The target was a MoaD/ThiS family protein from Euryarchaeota.

Target sequence: MVKVKLFANFREIAGKKEIEIDAKDTEELLEKLAKIYPEFKKLYDYAILMVNGNIAKSNVKLKKDDTVAIFPPLSGG

Starting binder sequence: DNADEEELIELLEEAMNIFEEMREEKGSKEARRLLLDLIRRYMEKAEDPLKELVHMLIIVVEDWDFDDKEDADIIYDLFEKLAQ

Modelled complex:
Amino acid sequence: MVKVKLFANFREIAGKKEIEIDAKDTEELLEKLAKIYPEFKKLYDYAILMVNGNIAKSNVKLKKDDTVAIFPPLSGG
Amino acid sequence: DNADEEELIELLEEAMNIFEEMREEKGSKEARRLLLDLIRRYMEKAEDPLKELVHMLIIVVEDWDFDDKEDADIIYDLFEKLAQ
Repeated sequence: MVKVKLFANFREIAGKKEIEIDAKDTEELLEKLAKIYPEFKKLYDYAILMVNGNIAKSNVKLKKDDTVAIFPPLSGG
Repeated sequence: DNADEEELIELLEEAMNIFEEMREEKGSKEARRLLLDLIRRYMEKAEDPLKELVHMLIIVVEDWDFDDKEDADIIYDLFEKLAQ
């Protein structure tokens, strides 16, 4: 299982700060999350993922017990 | 220019010091406010692509439960990327 840390709008939509998902890579992770929380998909165009502390610029393979942090689109502060 | 670069380094170092104190001791709303103030001042002078990292940092710091070590690890990793 991969631990997903949810921030900002993702946390608000899910009603929790984290969720565990079984996924082989970040593309599958995002697809599975959107099946659970359909509203996540509205945020995906500019979302940023960190895998084990590294920003994922493309699809990243995932292992058991990996941590993925997901951040919503960055709007001006 | 060198004046702006030096200011950015000082802001980042000060913010990292406050963050480390919050990690070692129980964080507080006042410490979070000071940390966010420094990070936002850094944001005003930063250029792309660093602004994306700073936005992520603001998000995590605002959402941070002070006893959540995974959030703290994420904050640490973002600071390290900014310090490169």

All structures and binding effects described here were predicted by a model, and none was measured experimentally.

## Trial 1

V60A+E70D shortened two binder side chains. Val60, in helix 3, had touched target Phe7 and Phe71, while Glu70, in helix 4, had formed salt bridges with target Lys3 and Lys5. The calculation favored the pair, which became the working design. Ala60 retained only Phe71, and Asp70 bridged to Lys3 while resting against Lys5. The contacts did not explain the gain.

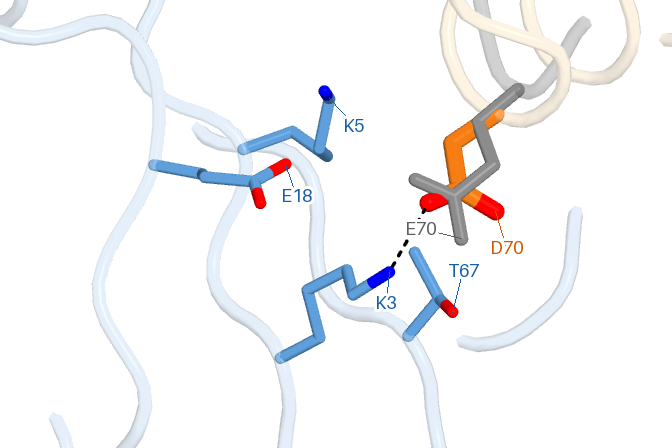
E70D beside target Lys3, Lys5 and Glu18, with the old side chain gray, the new one orange and target residues blue. Dashes in these pictures mark polar contacts in a single prediction; the text goes by what most predictions agree on, which may be fewer bonds.

## Trial 2

D63I+D68E altered two binder aspartates. Asp63, in helix 3, had touched target Phe7 and Arg11 and hydrogen-bonded to the Ala8 backbone. Asp68, in a loop, had paired with target Lys5 and Lys17. The variant was strongly disfavored, and no reliable complex emerged. Isoleucine's inability to make a side-chain hydrogen bond may have contributed.

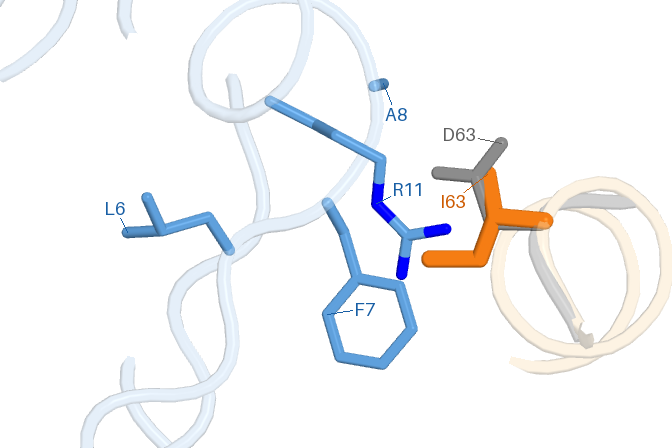
D63I, overlaid on the earlier pose, near target Phe7, Ala8 and Arg11.

## Trial 3

I59M+D70N+L78Y replaced binder Ile59, which lay against target Phe7 and Phe71, Asp70, the partner of target Lys3, and Leu78, which met target Met50. The calculation weighed heavily against the set and could not place the binder with confidence. Reshaped hydrophobic contacts or the lost charge could have been responsible.

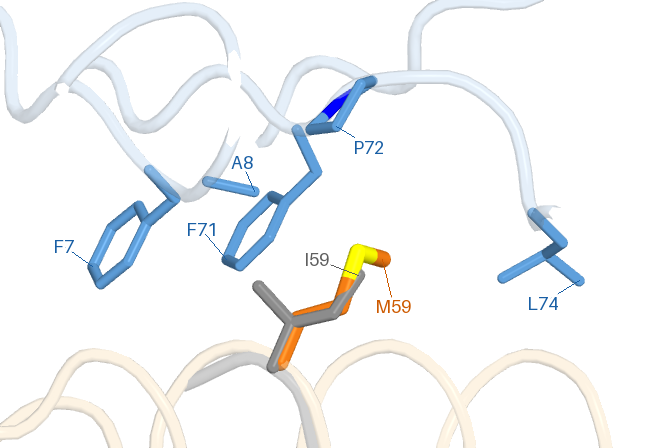
I59M near target Phe7, Ala8 and Phe71.

## Trial 4

M56W+A60W put tryptophans into helix 3, where binder Met56 had spanned target Ile48, Met50, Ile55 and Phe71, and Ala60 had touched Phe71. This was disfavored by a wide margin, with no dependable pose. Two large rings probably exceeded the available space.

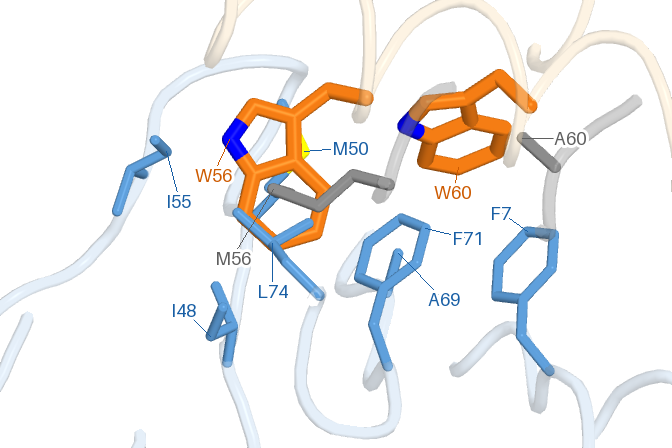
M56W+A60W near target Ile48, Met50 and Phe71.

## Trial 5

D68E+D77E lengthened binder Asp68, between target Lys5 and Lys17, and Asp77, against target Gly53 in helix 4. The calculation disfavored the change. Glu77 additionally reached Met50, but Glu68 lost its bridge to Lys17 and stayed near the like-charged Glu18. The shorter acid seemed better placed to serve both lysines.

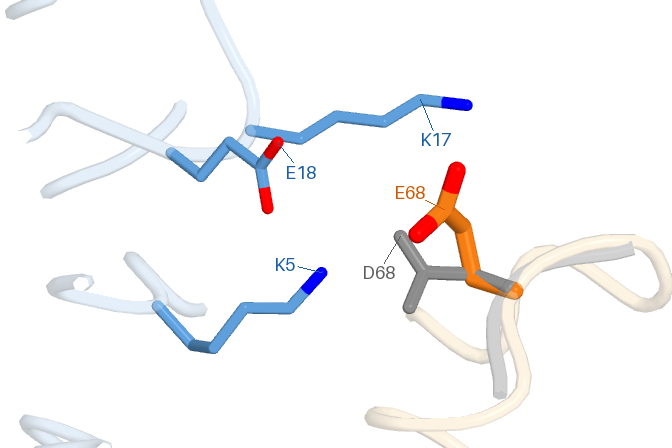
D68E among target Lys5, Lys17 and Glu18.

## Trial 6

I74V+L78A trimmed helix 4, where binder Ile74 had touched target Lys5, Phe7 and Ala69, and Leu78 had touched Met50. The result was strongly disfavored. Val74 no longer reached Lys5, and Ala78 had no lasting contact with the target, suggesting that the smaller side chains left this surface poorly covered.

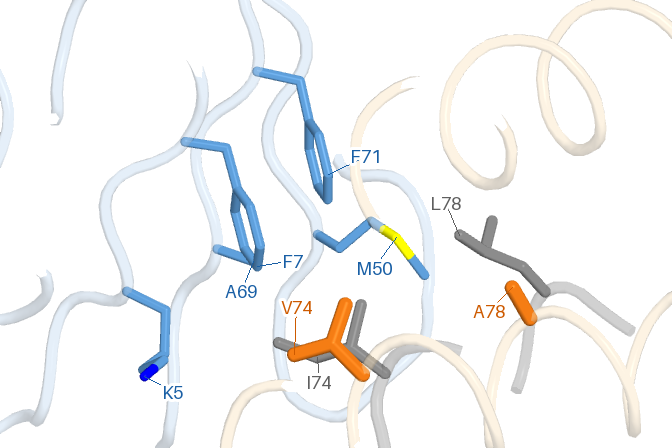
I74V+L78A facing target Lys5, Phe7, Met50 and Ala69.

## Trial 7

D63Y+D68E+D77N changed the binder aspartates beside target Ala8, the Lys5 and Lys17 pair, and Gly53, respectively. The combination was disfavored by the calculation. Tyr63 gained a hydrogen bond to target Glu12 but lost the one to the Ala8 backbone, Glu68 again missed Lys17, and Asn77 stayed against Gly53. The new bond apparently did not make up for the losses.

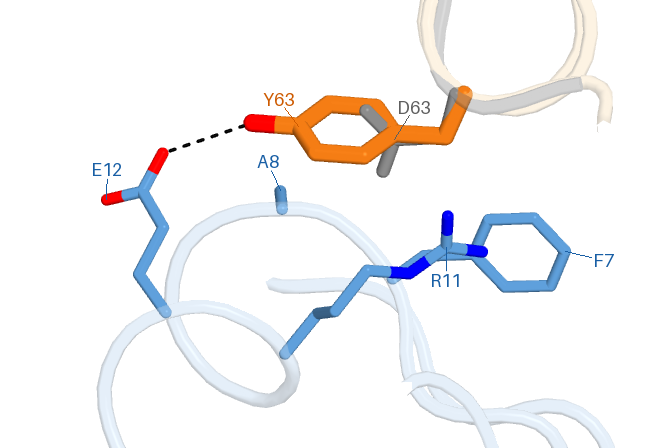
D63Y near target Phe7, Ala8, Arg11 and Glu12.

## Trial 8

E52L+D70E+I74V involved binder Glu52, in helix 3 against target Ile48 and Leu74, along with Asp70, paired with target Lys3, and Ile74, over target Lys5, Phe7 and Ala69. The calculation disfavored the trio. Leu52 and Glu70 kept their predecessors' partners, whereas Val74 exchanged Lys5 and Ala69 for Phe71. Valine's shorter reach was again a possible cause.

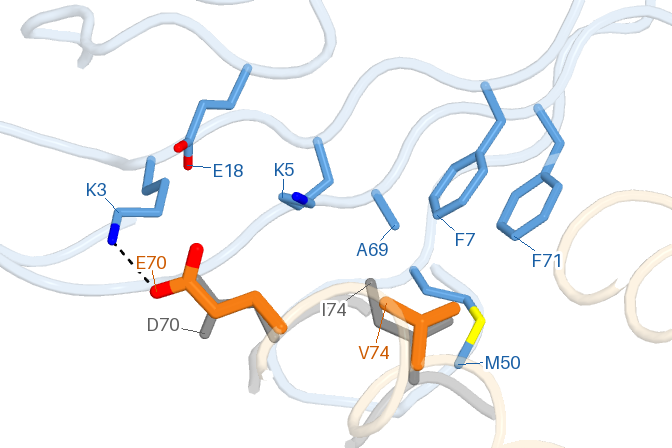
D70E+I74V near target Lys3, Lys5, Phe7 and Ala69.

## Trial 9

A60S+D65N+D68I replaced binder Ala60, beside target Phe71, and the loop residues Asp65 and Asp68, which had both paired with target Lys17, the latter also with Lys5. The edits were heavily disfavored, leaving the binder's position uncertain. Neutralizing the loop probably mattered, although a hydroxyl beside the aromatic ring may also have been costly.

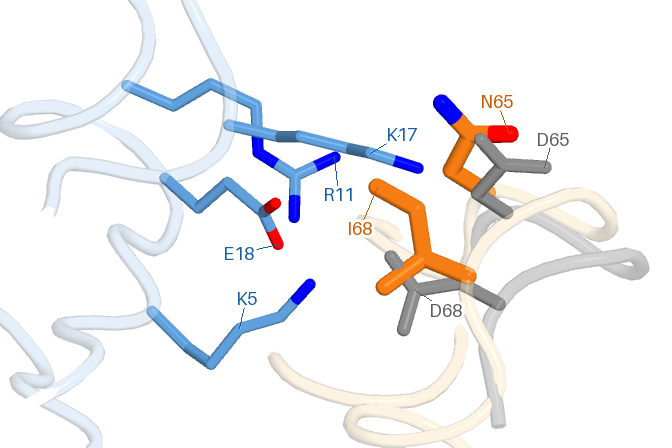
D65N+D68I, overlaid on the earlier pose, near target Lys5, Lys17 and Glu18.

## Trial 10

E47P+D63Q+D77A changed binder Glu47, a loop residue with no persistent target contact, Asp63, bonded to the target Ala8 backbone, and Asp77, against target Gly53. Favored by the calculation, all three were carried into the working design. Pro47 remained off the interface, Gln63 preserved the aspartate's contacts, and Ala77 still met Gly53. Binder Ile59 gained contact with Ala8, while Lys81 lost a hydrogen bond to the Gly53 backbone. Burying less charge or stiffening the loop might have helped, but no edit was isolated.

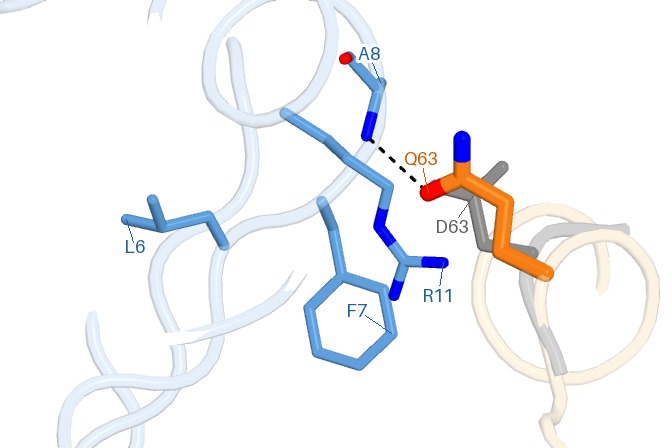
D63Q beside target Phe7, Ala8 and Arg11.

## Trial 11

F19L+E52Q+L57A altered binder Glu52, against target Ile48, plus Phe19 in helix 1 and Leu57 in helix 3, neither in sustained contact with the target. The calculation disfavored this variant, even though Gln52 added hydrogen bonds to the backbone of target Pro72 and Leu74. Shrinking the other two side chains may have loosened the binder's own fold.

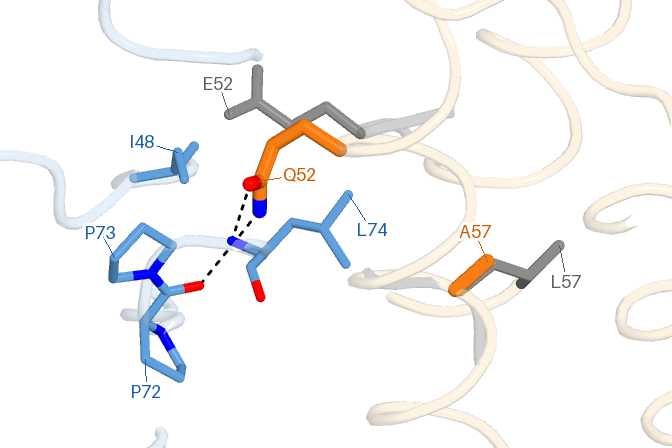
E52Q+L57A with target Ile48, Pro72, Pro73 and Leu74.

## Trial 12

A72L+I75V+K81M all fell in helix 4. Binder Ala72 and Ile75 had lacked regular target contacts, while Lys81 had hydrogen-bonded to target Asn54 and touched Ile55. The calculation was essentially indifferent, and the working design stood. Met81 touched both residues without the hydrogen bond, which therefore appeared dispensable.

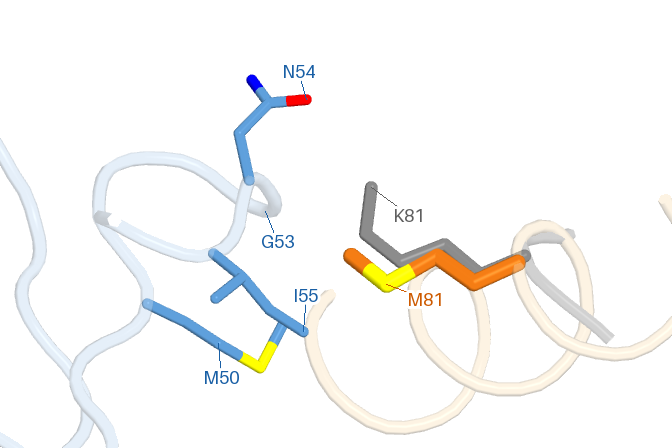
K81M beside target Asn54 and Ile55.

## Trial 13

D70W+I74W placed tryptophans at binder Asp70, the partner of target Lys3, and Ile74, which covered target Lys5, Phe7 and Ala69. The pair was sharply disfavored. Trp70 touched Lys3 without a salt bridge, and Trp74 left Phe7 for Met50 and Val68. Binder Ile59, Ala60 and Ala77 also lost contacts, as though the rings had displaced the helices.

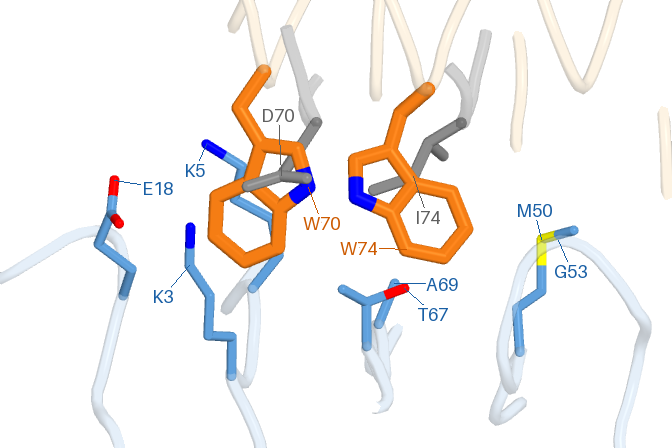
D70W+I74W near target Lys3, Lys5, Met50 and Ala69.

## Trial 14

L53I+H55R+K81L changed binder Leu53, which grazed target Ile55, His55, against target Leu74, and Lys81, beside target Asn54 and Ile55. The calculation neither favored nor disfavored the set, and it was not kept. Ile53 and Arg55 held the same contacts, while Leu81 kept only Ile55. These positions seemed tolerant.

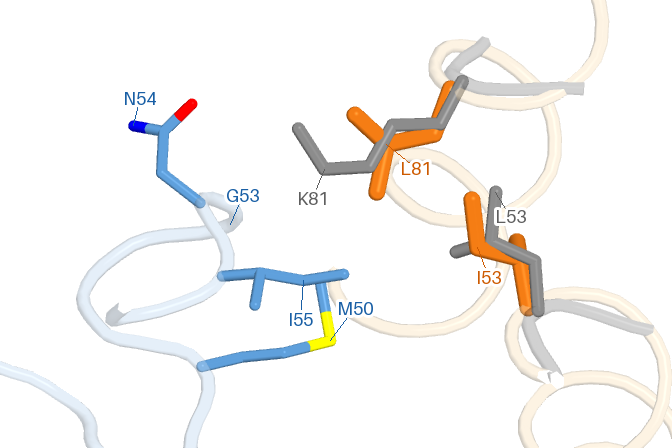
L53I+K81L near target Asn54 and Ile55.

## Trial 15

M56F+I59V+Q63M ran along helix 3. Binder Met56 had touched target Ile48, Met50 and Phe71, Ile59 had touched Phe7, Ala8 and Phe71, and Gln63 had bonded to the Ala8 backbone. The calculation strongly disfavored the edits. Phe56 lost Met50, Val59 lost Ala8, and Met63 could not make the side-chain hydrogen bond. Hydrophobic character alone apparently could not substitute for fit.

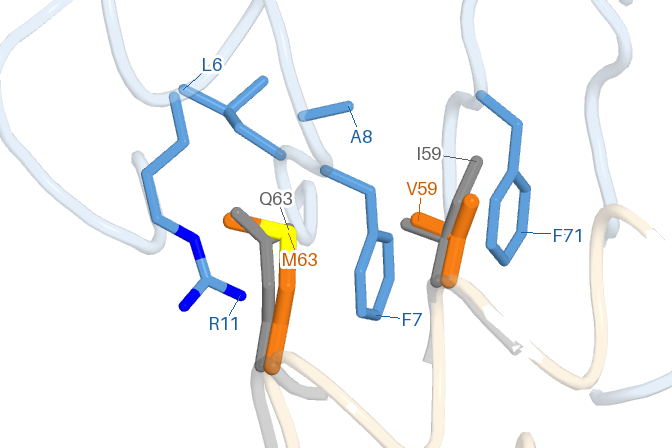
I59V+Q63M near target Phe7, Ala8, Arg11 and Phe71.

## Trial 16

K51R+M56A+D71P replaced binder Lys51, which brushed target Leu74, Met56, on the target's hydrophobic patch, and Asp71, paired with target Lys5. This too was disfavored by a large margin. Arg51 remained marginal, Ala56 reached only Phe71, and Pro71 lost the salt bridge. Besides those losses, proline may have distorted helix 4.

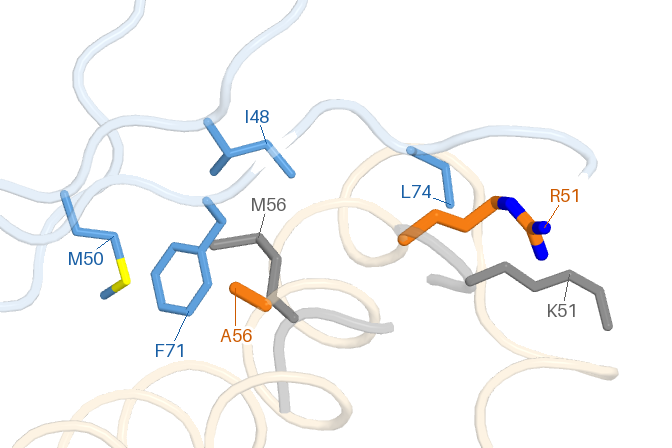
K51R+M56A near target Ile48, Met50, Phe71 and Leu74.

## Trial 17

M56Q+D68R+A77M changed binder Met56, against target Ile48, Met50 and Phe71, Asp68, between target Lys5 and Lys17, and Ala77, against target Gly53. The variant was strongly disfavored and yielded no trustworthy binding geometry. Arginine would be expected to repel the lysines, and glutamine to suit the hydrophobic patch poorly.

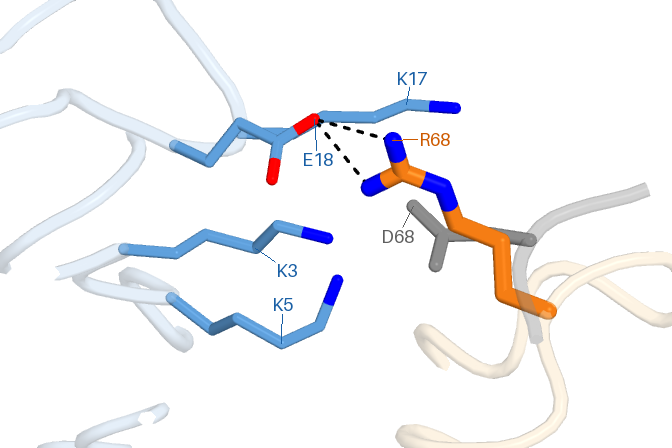
D68R near target Lys5, Lys17 and Glu18.

## What the predictions favored

The best design came from trial 10 and carried E47P+V60A+D63Q+E70D+D77A. The calculation favored it greatly over the start.

Final binder sequence: DNADEEELIELLEEAMNIFEEMREEKGSKEARRLLLDLIRRYMEKAPDPLKELVHMLIIAVEQWDFDDKDDADIIYALFEKLAQ

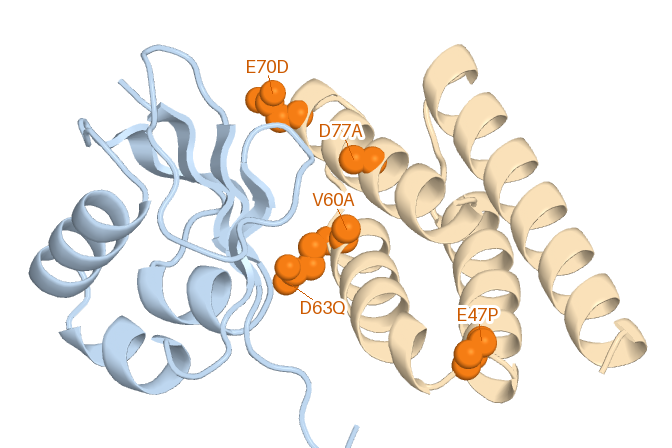
The final complex, with the target pale blue, the binder pale orange and side chains that differ from the start as orange spheres.

Because edits always came in groups, preferences at single positions remained inferences. The predictions favored medium-sized hydrophobic side chains at binder Met56, Ile59, Ile74 and Leu78, covering target Phe7, Ile48, Met50, Ala69 and Phe71, with small alanines at 60 and 77. Binder position 63 suited a polar group, here glutamine, able to bond to the target Ala8 backbone. Aspartates at binder positions 65, 68, 70 and 71 complemented target Lys3, Lys5 and Lys17, whereas binder positions 53, 55 and 81 allowed some variation.

The changes to avoid, by these predictions, were large aromatics in the central interface, trimming the four main hydrophobic side chains or the binder's internal packing, lengthening Asp68, and removing or reversing the negative charges facing the target's lysines.